Fitting a nanobody to a hydrophobic sheet on a Brachyspira sensor histidine kinase

This site poses the problem of covering exposed hydrophobic side chains on beta strands while satisfying the polar groups around them. Burying the greasy surface is favorable, but burying a charge or backbone amide without a partner is costly. The target is a Brachyspira sensor histidine kinase, possibly just one domain of it, and the binder is a nanobody. All structures and outcomes here are computed, and none is measured.

Target sequence: MLIILTKNSFFIIEKPVRIYKASINGTLIKNYNLIIEDDQRHKFFILSSDCLDTIDRGYITICDRIKWNIKSKSPDPFIDFTNYEEGKQ

Starting nanobody: QVQLQESGGGLVQAGGSLRLSCAASGTTFIPVMSGWYRQAPGKERELVAGILSDGRTYYADSVKSRFTISRDNAKNTVYLQMNSLKPEDTAVYYCAALYRSNLRKHYWGQGTQVTVSS

Modelled complex:
Amino acid sequence: MLIILTKNSFFIIEKPVRIYKASINGTLIKNYNLIIEDDQRHKFFILSSDCLDTIDRGYITICDRIKWNIKSKSPDPFIDFTNYEEGKQ
Amino acid sequence: QVQLQESGGGLVQAGGSLRLSCAASGTTFIPVMSGWYRQAPGKERELVAGILSDGRTYYADSVKSRFTISRDNAKNTVYLQMNSLKPEDTAVYYCAALYRSNLRKHYWGQGTQVTVSS
Repeated sequence: MLIILTKNSFFIIEKPVRIYKASINGTLIKNYNLIIEDDQRHKFFILSSDCLDTIDRGYITICDRIKWNIKSKSPDPFIDFTNYEEGKQ
Repeated sequence: QVQLQESGGGLVQAGGSLRLSCAASGTTFIPVMSGWYRQAPGKERELVAGILSDGRTYYADSVKSRFTISRDNAKNTVYLQMNSLKPEDTAVYYCAALYRSNLRKHYWGQGTQVTVSS
């Protein structure tokens, strides 16, 4: 289970199975999404930014938390992205 | 249809206190997570505090120790106690909730204005 906090929302993802980055085309401004998919194929759009570095840091943060939680006796489901700047929504 | 209604906002002097309430109607279920967000003019909306159905809480660093989130399940109501208010706390405060039936659907109140004068 992950609980993810952003400036604009909060998410509860009970069984995350995939984490990936996707670009959004079809506008004059290129944006990137950080996406988590659960075991029921639901997609959660965690971060959206025109800065790929922001999305890359978010991706690494989530992956590192999942790796930690698998090995830890005291897993921590909370990920705080409230200091991340999101792109326009 | 779930509806959230905030109350308790208003004008208060710096150092004062307010208690915000968020009453849920149209459901008997307790949300998996409830939260308070705020948005000041010209700024992005920011998470202030959150509470899980199991009682775990989160606070933004800017409000930690001054604000307290709580829940009364019998009244289906979430509270934000705001103490030692500062002019920087001036914003529209929004209640939000997530329910187990659809964790991708956020329910939002219409907001309540909090104004802190110096």

Numbering runs sequentially along each chain, not by an antibody scheme. In the starting model, binder M33 lies against target L5, F10 and I12, and binder L52 against target I3 and F78. Around them, binder Y58 hydrogen bonds to target D80 and T82, and binder R100 forms a salt bridge with target E14. Each design modifies the best design so far.

According to the structural model, L98F in CDR3 decreases binding. The leucine rests against target F10 and I12, whereas the phenylalanine variant cannot be placed reliably on the target. A rigid ring may be too bulky here.

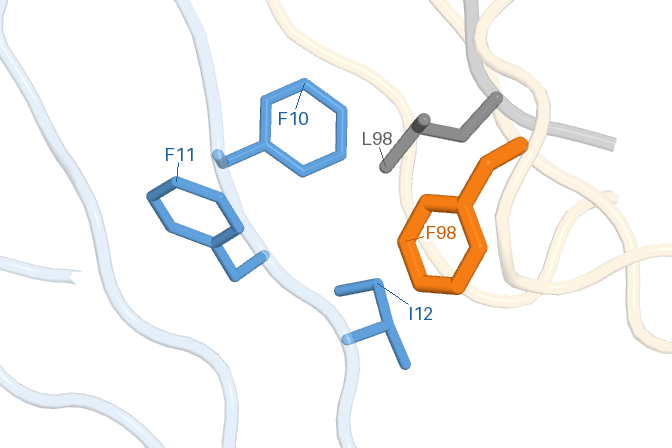
L98F beside target F10, F11 and I12, with the old side chain gray, the new one orange and target residues blue. Dashes in these pictures mark polar contacts in a single prediction; a bond that most other predictions lack is treated as absent in the text.

The A96Y variant is predicted to associate less readily than the starting design. This CDR3 alanine touches target F10, and with tyrosine no dependable binding arrangement emerges. There is plausibly little room for more than a methyl group.

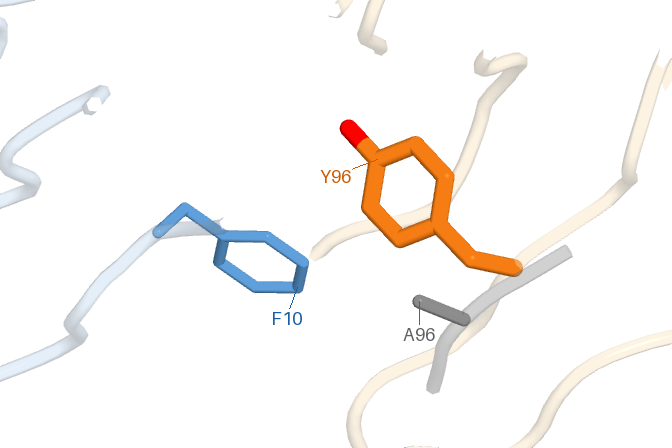
A96Y beside target F10.

If the binder takes on L103P and R104Y in CDR3, its predicted engagement is impaired. Binder L103 contacts target E14, and R104 lies across target H42 and F44, but the variant's placement is uncertain. Proline restricts the backbone and tyrosine removes a charge, so either could be responsible.

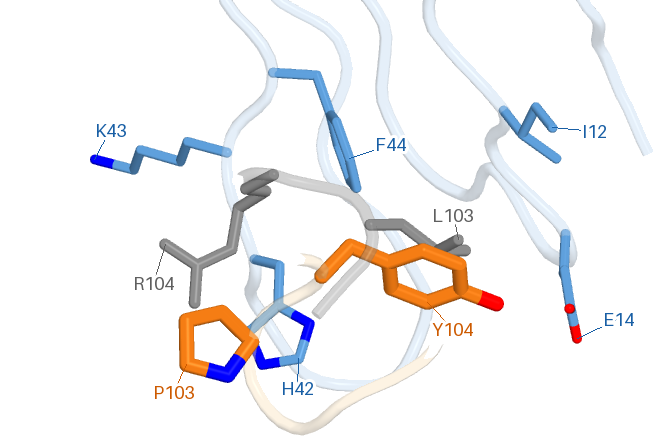
L103P and R104Y near target I12, E14, H42, K43 and F44, with the variant laid onto the earlier pose.

In the model, L98A greatly increases binding and is carried forward. Alanine keeps the contact with target F10 and gives up I12. Elsewhere, binder R56 gains a hydrogen bond to the target P75 backbone and R104 gains one to target H42, while binder Y37 and A96 lose interactions with F10. Together with L98F, this suggests that a small side chain relieves crowding and lets the surfaces settle together.

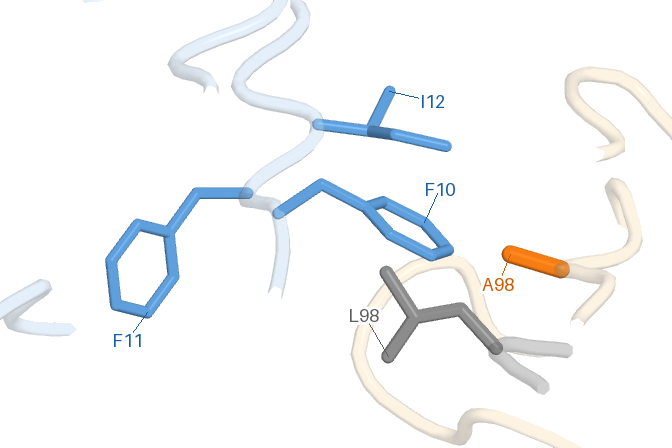
L98A beside target F10, F11 and I12.

The R104L variant is predicted to associate far less readily than the best design so far. Leucine still covers target H42 and F44 but cannot hydrogen bond to the histidine, and binder R45 loses its bond to the target N8 backbone. Hydrophobic contact alone seems a poor replacement for arginine's long, charged side chain.

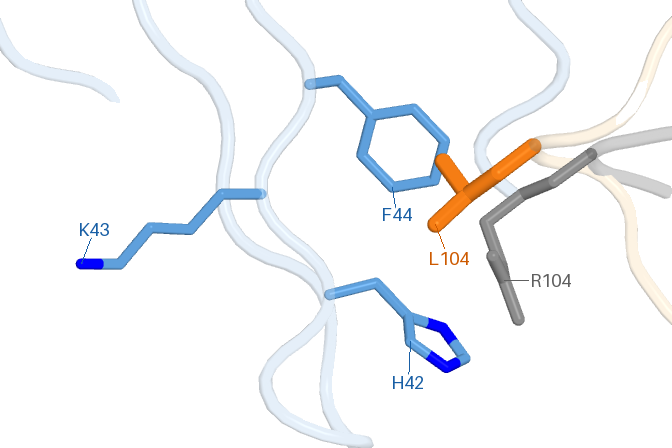
R104L beside target H42, K43 and F44.

With Y58F in CDR2 and L103V in CDR3, engagement is expected to be severely impaired. Phenylalanine stays against target L5 and F78 but lacks the hydroxyl that bonds to D80. The shorter valine keeps target I12 and loses E14. Framework contacts also rearrange, including loss of the salt bridge from binder E44 to target K7. Leaving D80 without its partner could be costly, but neither substitution is isolated.

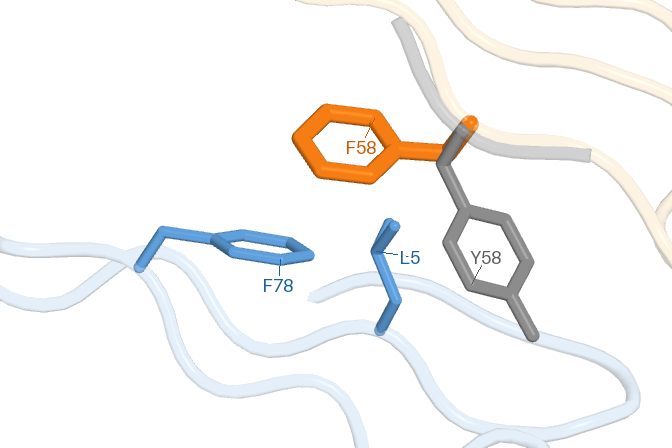
Y58F beside target L5 and F78, with the old binder laid onto the new pose.

The model indicates that L52G with L103S sharply decreases binding. The CDR2 leucine covers target I3 and F78, and the CDR3 leucine meets target I12 and E14. The variant has no trustworthy docked position. Both substitutions remove hydrophobic surface, a likely cost that cannot be apportioned between them.

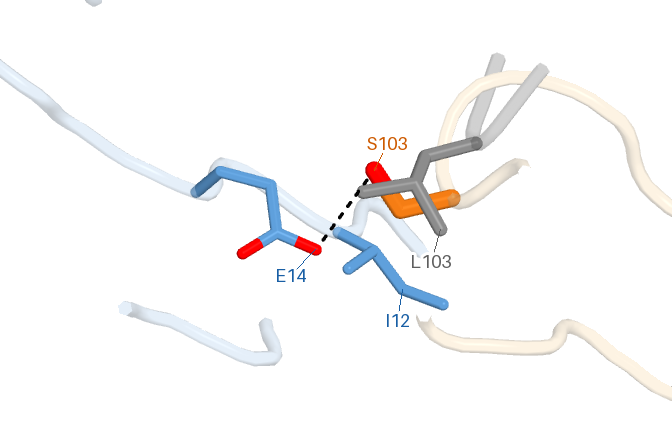
L103S beside target I12 and E14.

The Y58T variant is predicted to associate about as readily as the best design so far, and is not kept. Threonine gives up the ring's contacts with target L5 and F78 but hydrogen bonds to D80 and T82. Binder M33 moves onto target L5 and V32 onto I3, perhaps compensating. The ring appears dispensable when a polar interaction remains.

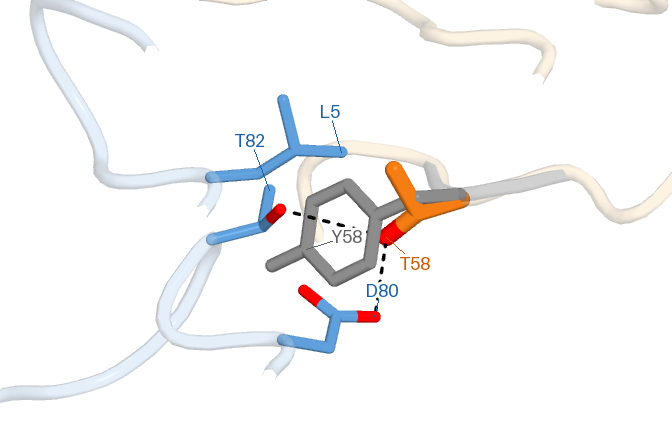
Y58T beside target L5, D80 and T82, with the old binder laid onto the new pose.

If the binder takes on H106R in CDR3, its predicted engagement is greatly impaired. Like histidine, arginine touches target F10 and bonds to its backbone, but the hydrogen bond to target S9 disappears, as does the salt bridge from binder E44 to target K7. A long, charged side chain may fit poorly against this strand edge.

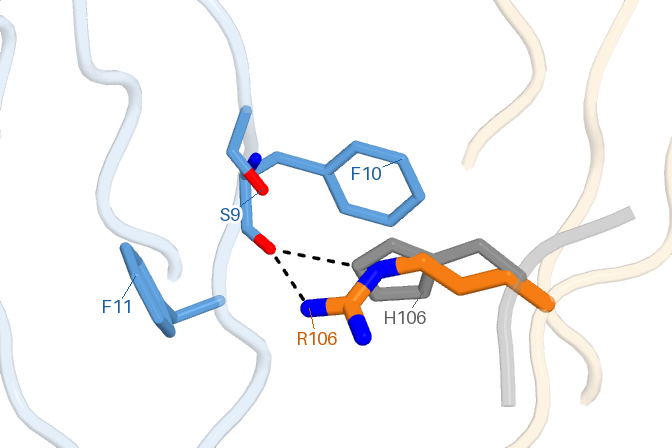
H106R beside target S9, F10 and F11.

According to the model, T57I in CDR2 decreases binding. Both threonine and isoleucine only graze target F78, so the contacts do not explain the loss.

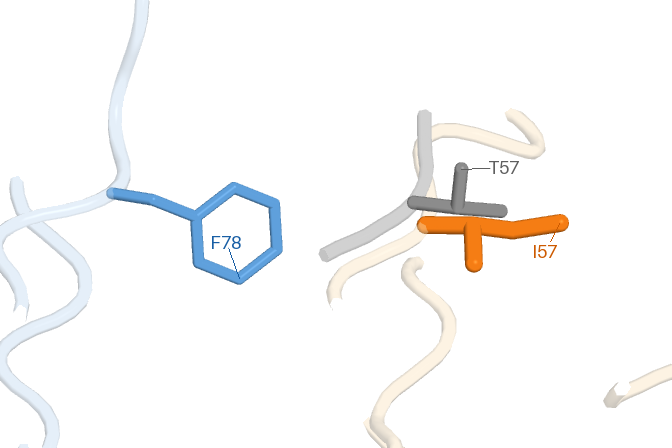
T57I near target F78.

A variant with V32I in CDR1 and Y58R is predicted to associate about as readily as the best design so far, and is set aside. Binder position 32 moves from target I12 to M1. Arginine retains L5 and F78 and trades the D80 hydrogen bond for a salt bridge with target D76. Another polar partner for this acidic area may suffice, although the two substitutions could be offsetting each other.

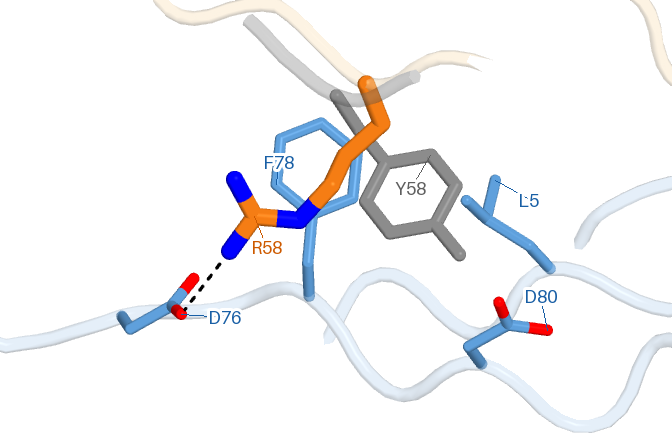
Y58R beside target L5, D76, F78 and D80.

With Y58W, engagement is expected to be impaired. Tryptophan keeps target L5, F78 and the D80 hydrogen bond and adds contact with T82, while binder H106 loses its bond to target S9. The local contacts offer no clear explanation, though the larger ring might disturb how the binder sits.

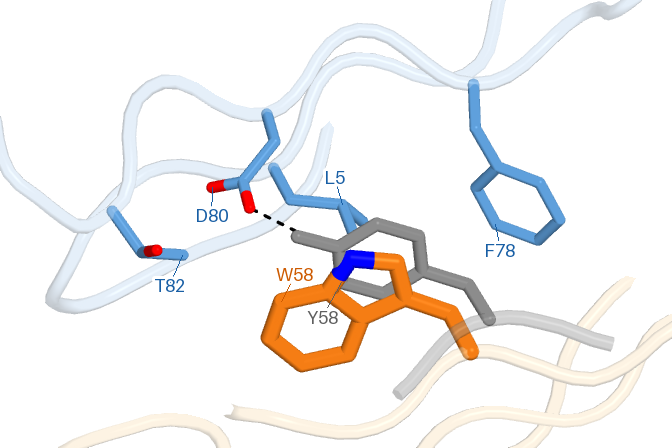
Y58W beside target L5, F78, D80 and T82.

In the model, R104E decreases binding. Where arginine bonds to target H42 and covers F44, glutamate only brushes F44, and binder R45 again loses the target N8 backbone. A shorter, acidic side chain seems unable to use this aromatic patch.

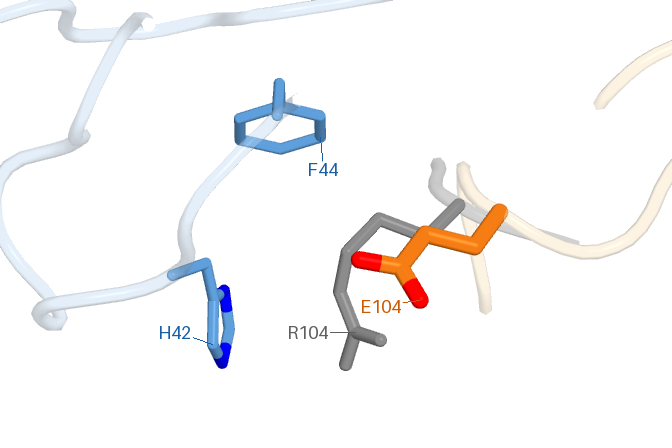
R104E near target H42 and F44.

The H106N variant is predicted to associate more readily and becomes the best design so far. Asparagine keeps the contact and backbone hydrogen bond with target F10 but drops S9, so losing S9 is unlikely to explain the H106R result by itself. Binder Y37 shifts from target S9 and F10 toward T6 and K7, M33 gains target F78, and R45 releases target N8. A compact, neutral amide may satisfy the strand edge with less crowding.

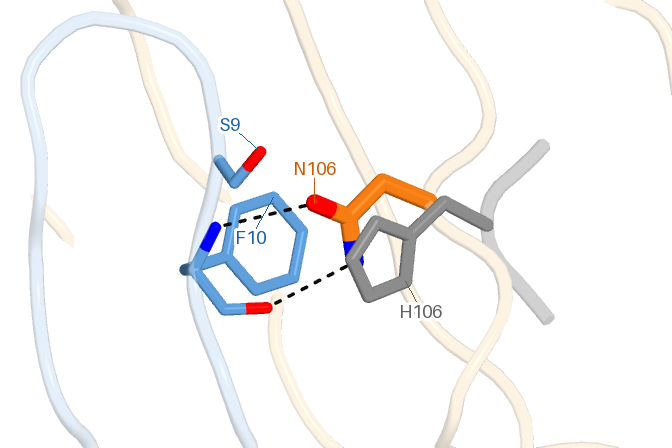
H106N beside target S9 and F10.

If the binder takes on P31A in CDR1 and Y99F in CDR3, its predicted engagement is enhanced, and both are carried forward. Neither position makes a persistent target contact before or after, so contacts do not account for the gain. Loop shape may be involved, and neither substitution can be credited alone.

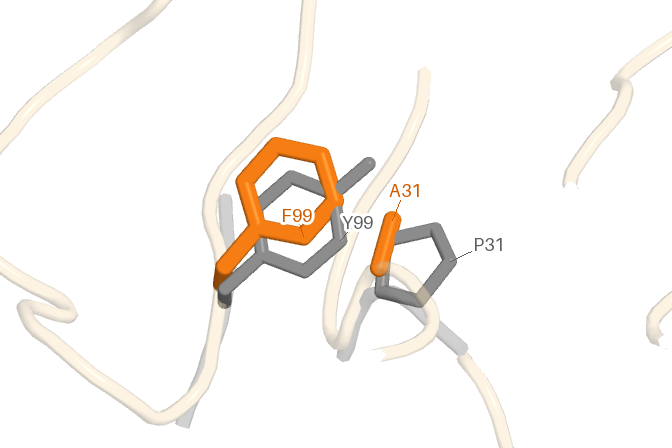
P31A and Y99F, with no target residue close enough to be drawn.

The model indicates that R56I with T57L in CDR2 decreases binding. Isoleucine keeps target P77 and adds F78 but forfeits arginine's hydrogen bond to the P75 backbone. Leucine, like threonine, hardly reaches F78, and binder Y37 loses target K7. The missing hydrogen bond may matter, but the pair does not establish that.

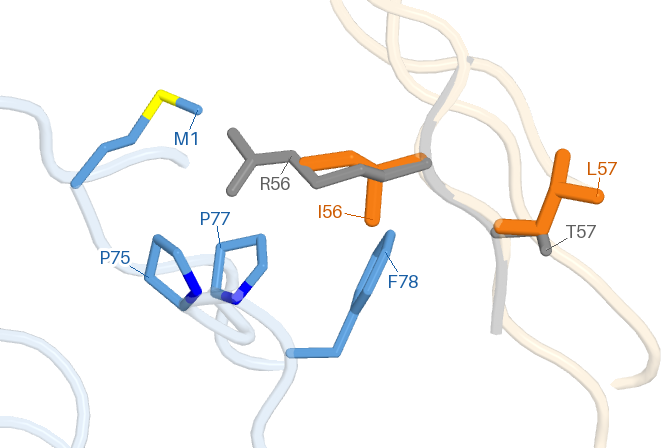
R56I and T57L near target M1, P75, P77 and F78.

The variant with T57L alone is also predicted to associate less readily than the best design so far, so R56I need not be the cause of the preceding loss. The marginal contact with target F78 is unchanged and explains nothing. Since isoleucine and leucine both fare worse, threonine's small, polar side chain may help CDR2 itself.

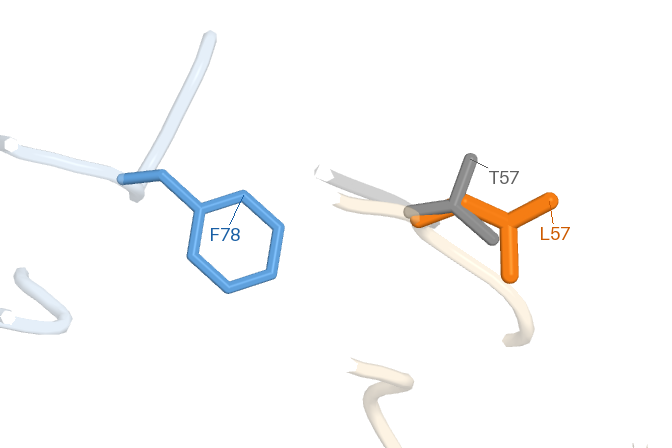
T57L near target F78.

With N106F, engagement is expected to be severely impaired. Phenylalanine touches target F10 but loses the backbone hydrogen bond. The binder shifts, taking its M33 off target I12 and its A98 off F10. As with arginine, size may be the trouble, here compounded by the lack of a polar group.

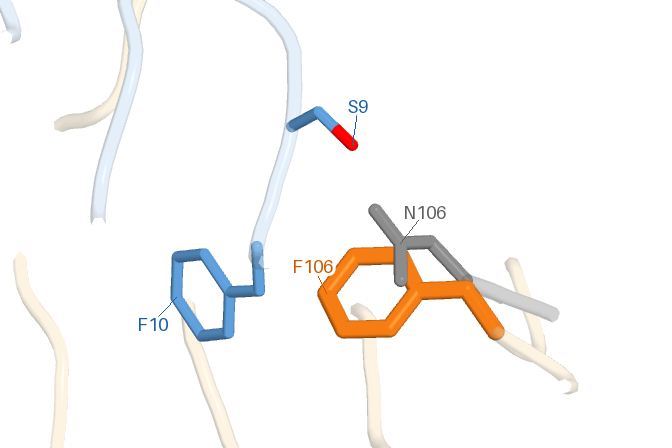
N106F beside target S9 and F10.

According to the model, L52F with N106S greatly decreases binding. Leucine fits against target I3 and F78, and asparagine bonds to the target F10 backbone, but the variant cannot be positioned with confidence. The ring may crowd its patch, or serine may be too short to reach the backbone.

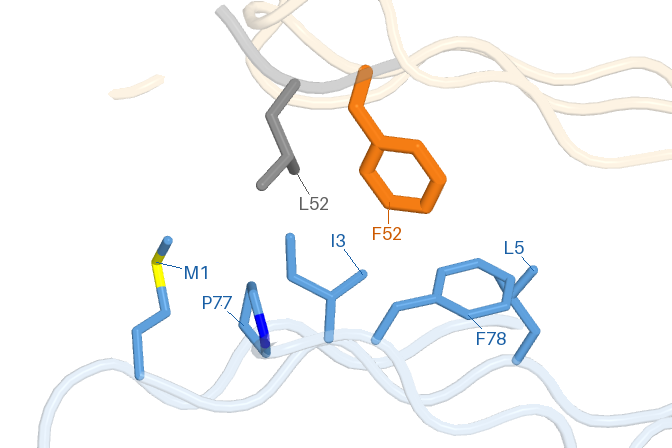
L52F near target M1, I3, L5, P77 and F78.

The best design overall carries P31A, L98A, Y99F and H106N. It has a confidently modelled interface and is predicted to bind far better than the starting nanobody.

Final sequence: QVQLQESGGGLVQAGGSLRLSCAASGTTFIAVMSGWYRQAPGKERELVAGILSDGRTYYADSVKSRFTISRDNAKNTVYLQMNSLKPEDTAVYYCAAAFRSNLRKNYWGQGTQVTVSS

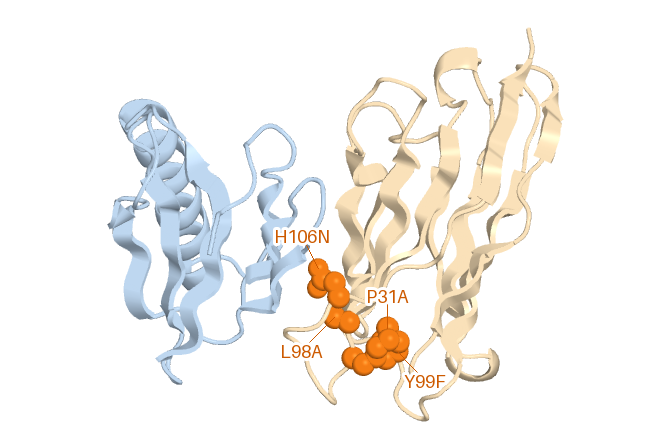
The final complex, with the target pale blue, the binder pale orange and the side chains that differ from the start as orange spheres.

For this target, the predictions favor hydrophobic coverage without crowding. Binder M33, L47 and L52 cover the patch formed by target I3, L5, F10, I12 and F78, with L103 reaching I12 and E14. Opposite target F10, alanine is preferred at binder 96 and 98, and a compact hydrogen-bonding residue, asparagine among those tried, at 106. Around the rim, the predictions favor arginine at binder 104 against target H42 and F44, and tyrosine or threonine at 58 to partner target D80. The final model also pairs binder R100 with target E14, E44 with target K7, and Y37 and R56 with the target backbone, though none of these is tested alone. A31 and F99 are favored as a pair.

The substitutions to avoid, by these predictions, are large side chains at 96, 98 and 106, tryptophan at 58, leucine or glutamate at 104, and larger aliphatic residues at 57. Replacing the leucines at 52 and 103 also looks risky, although that evidence comes only from paired substitutions.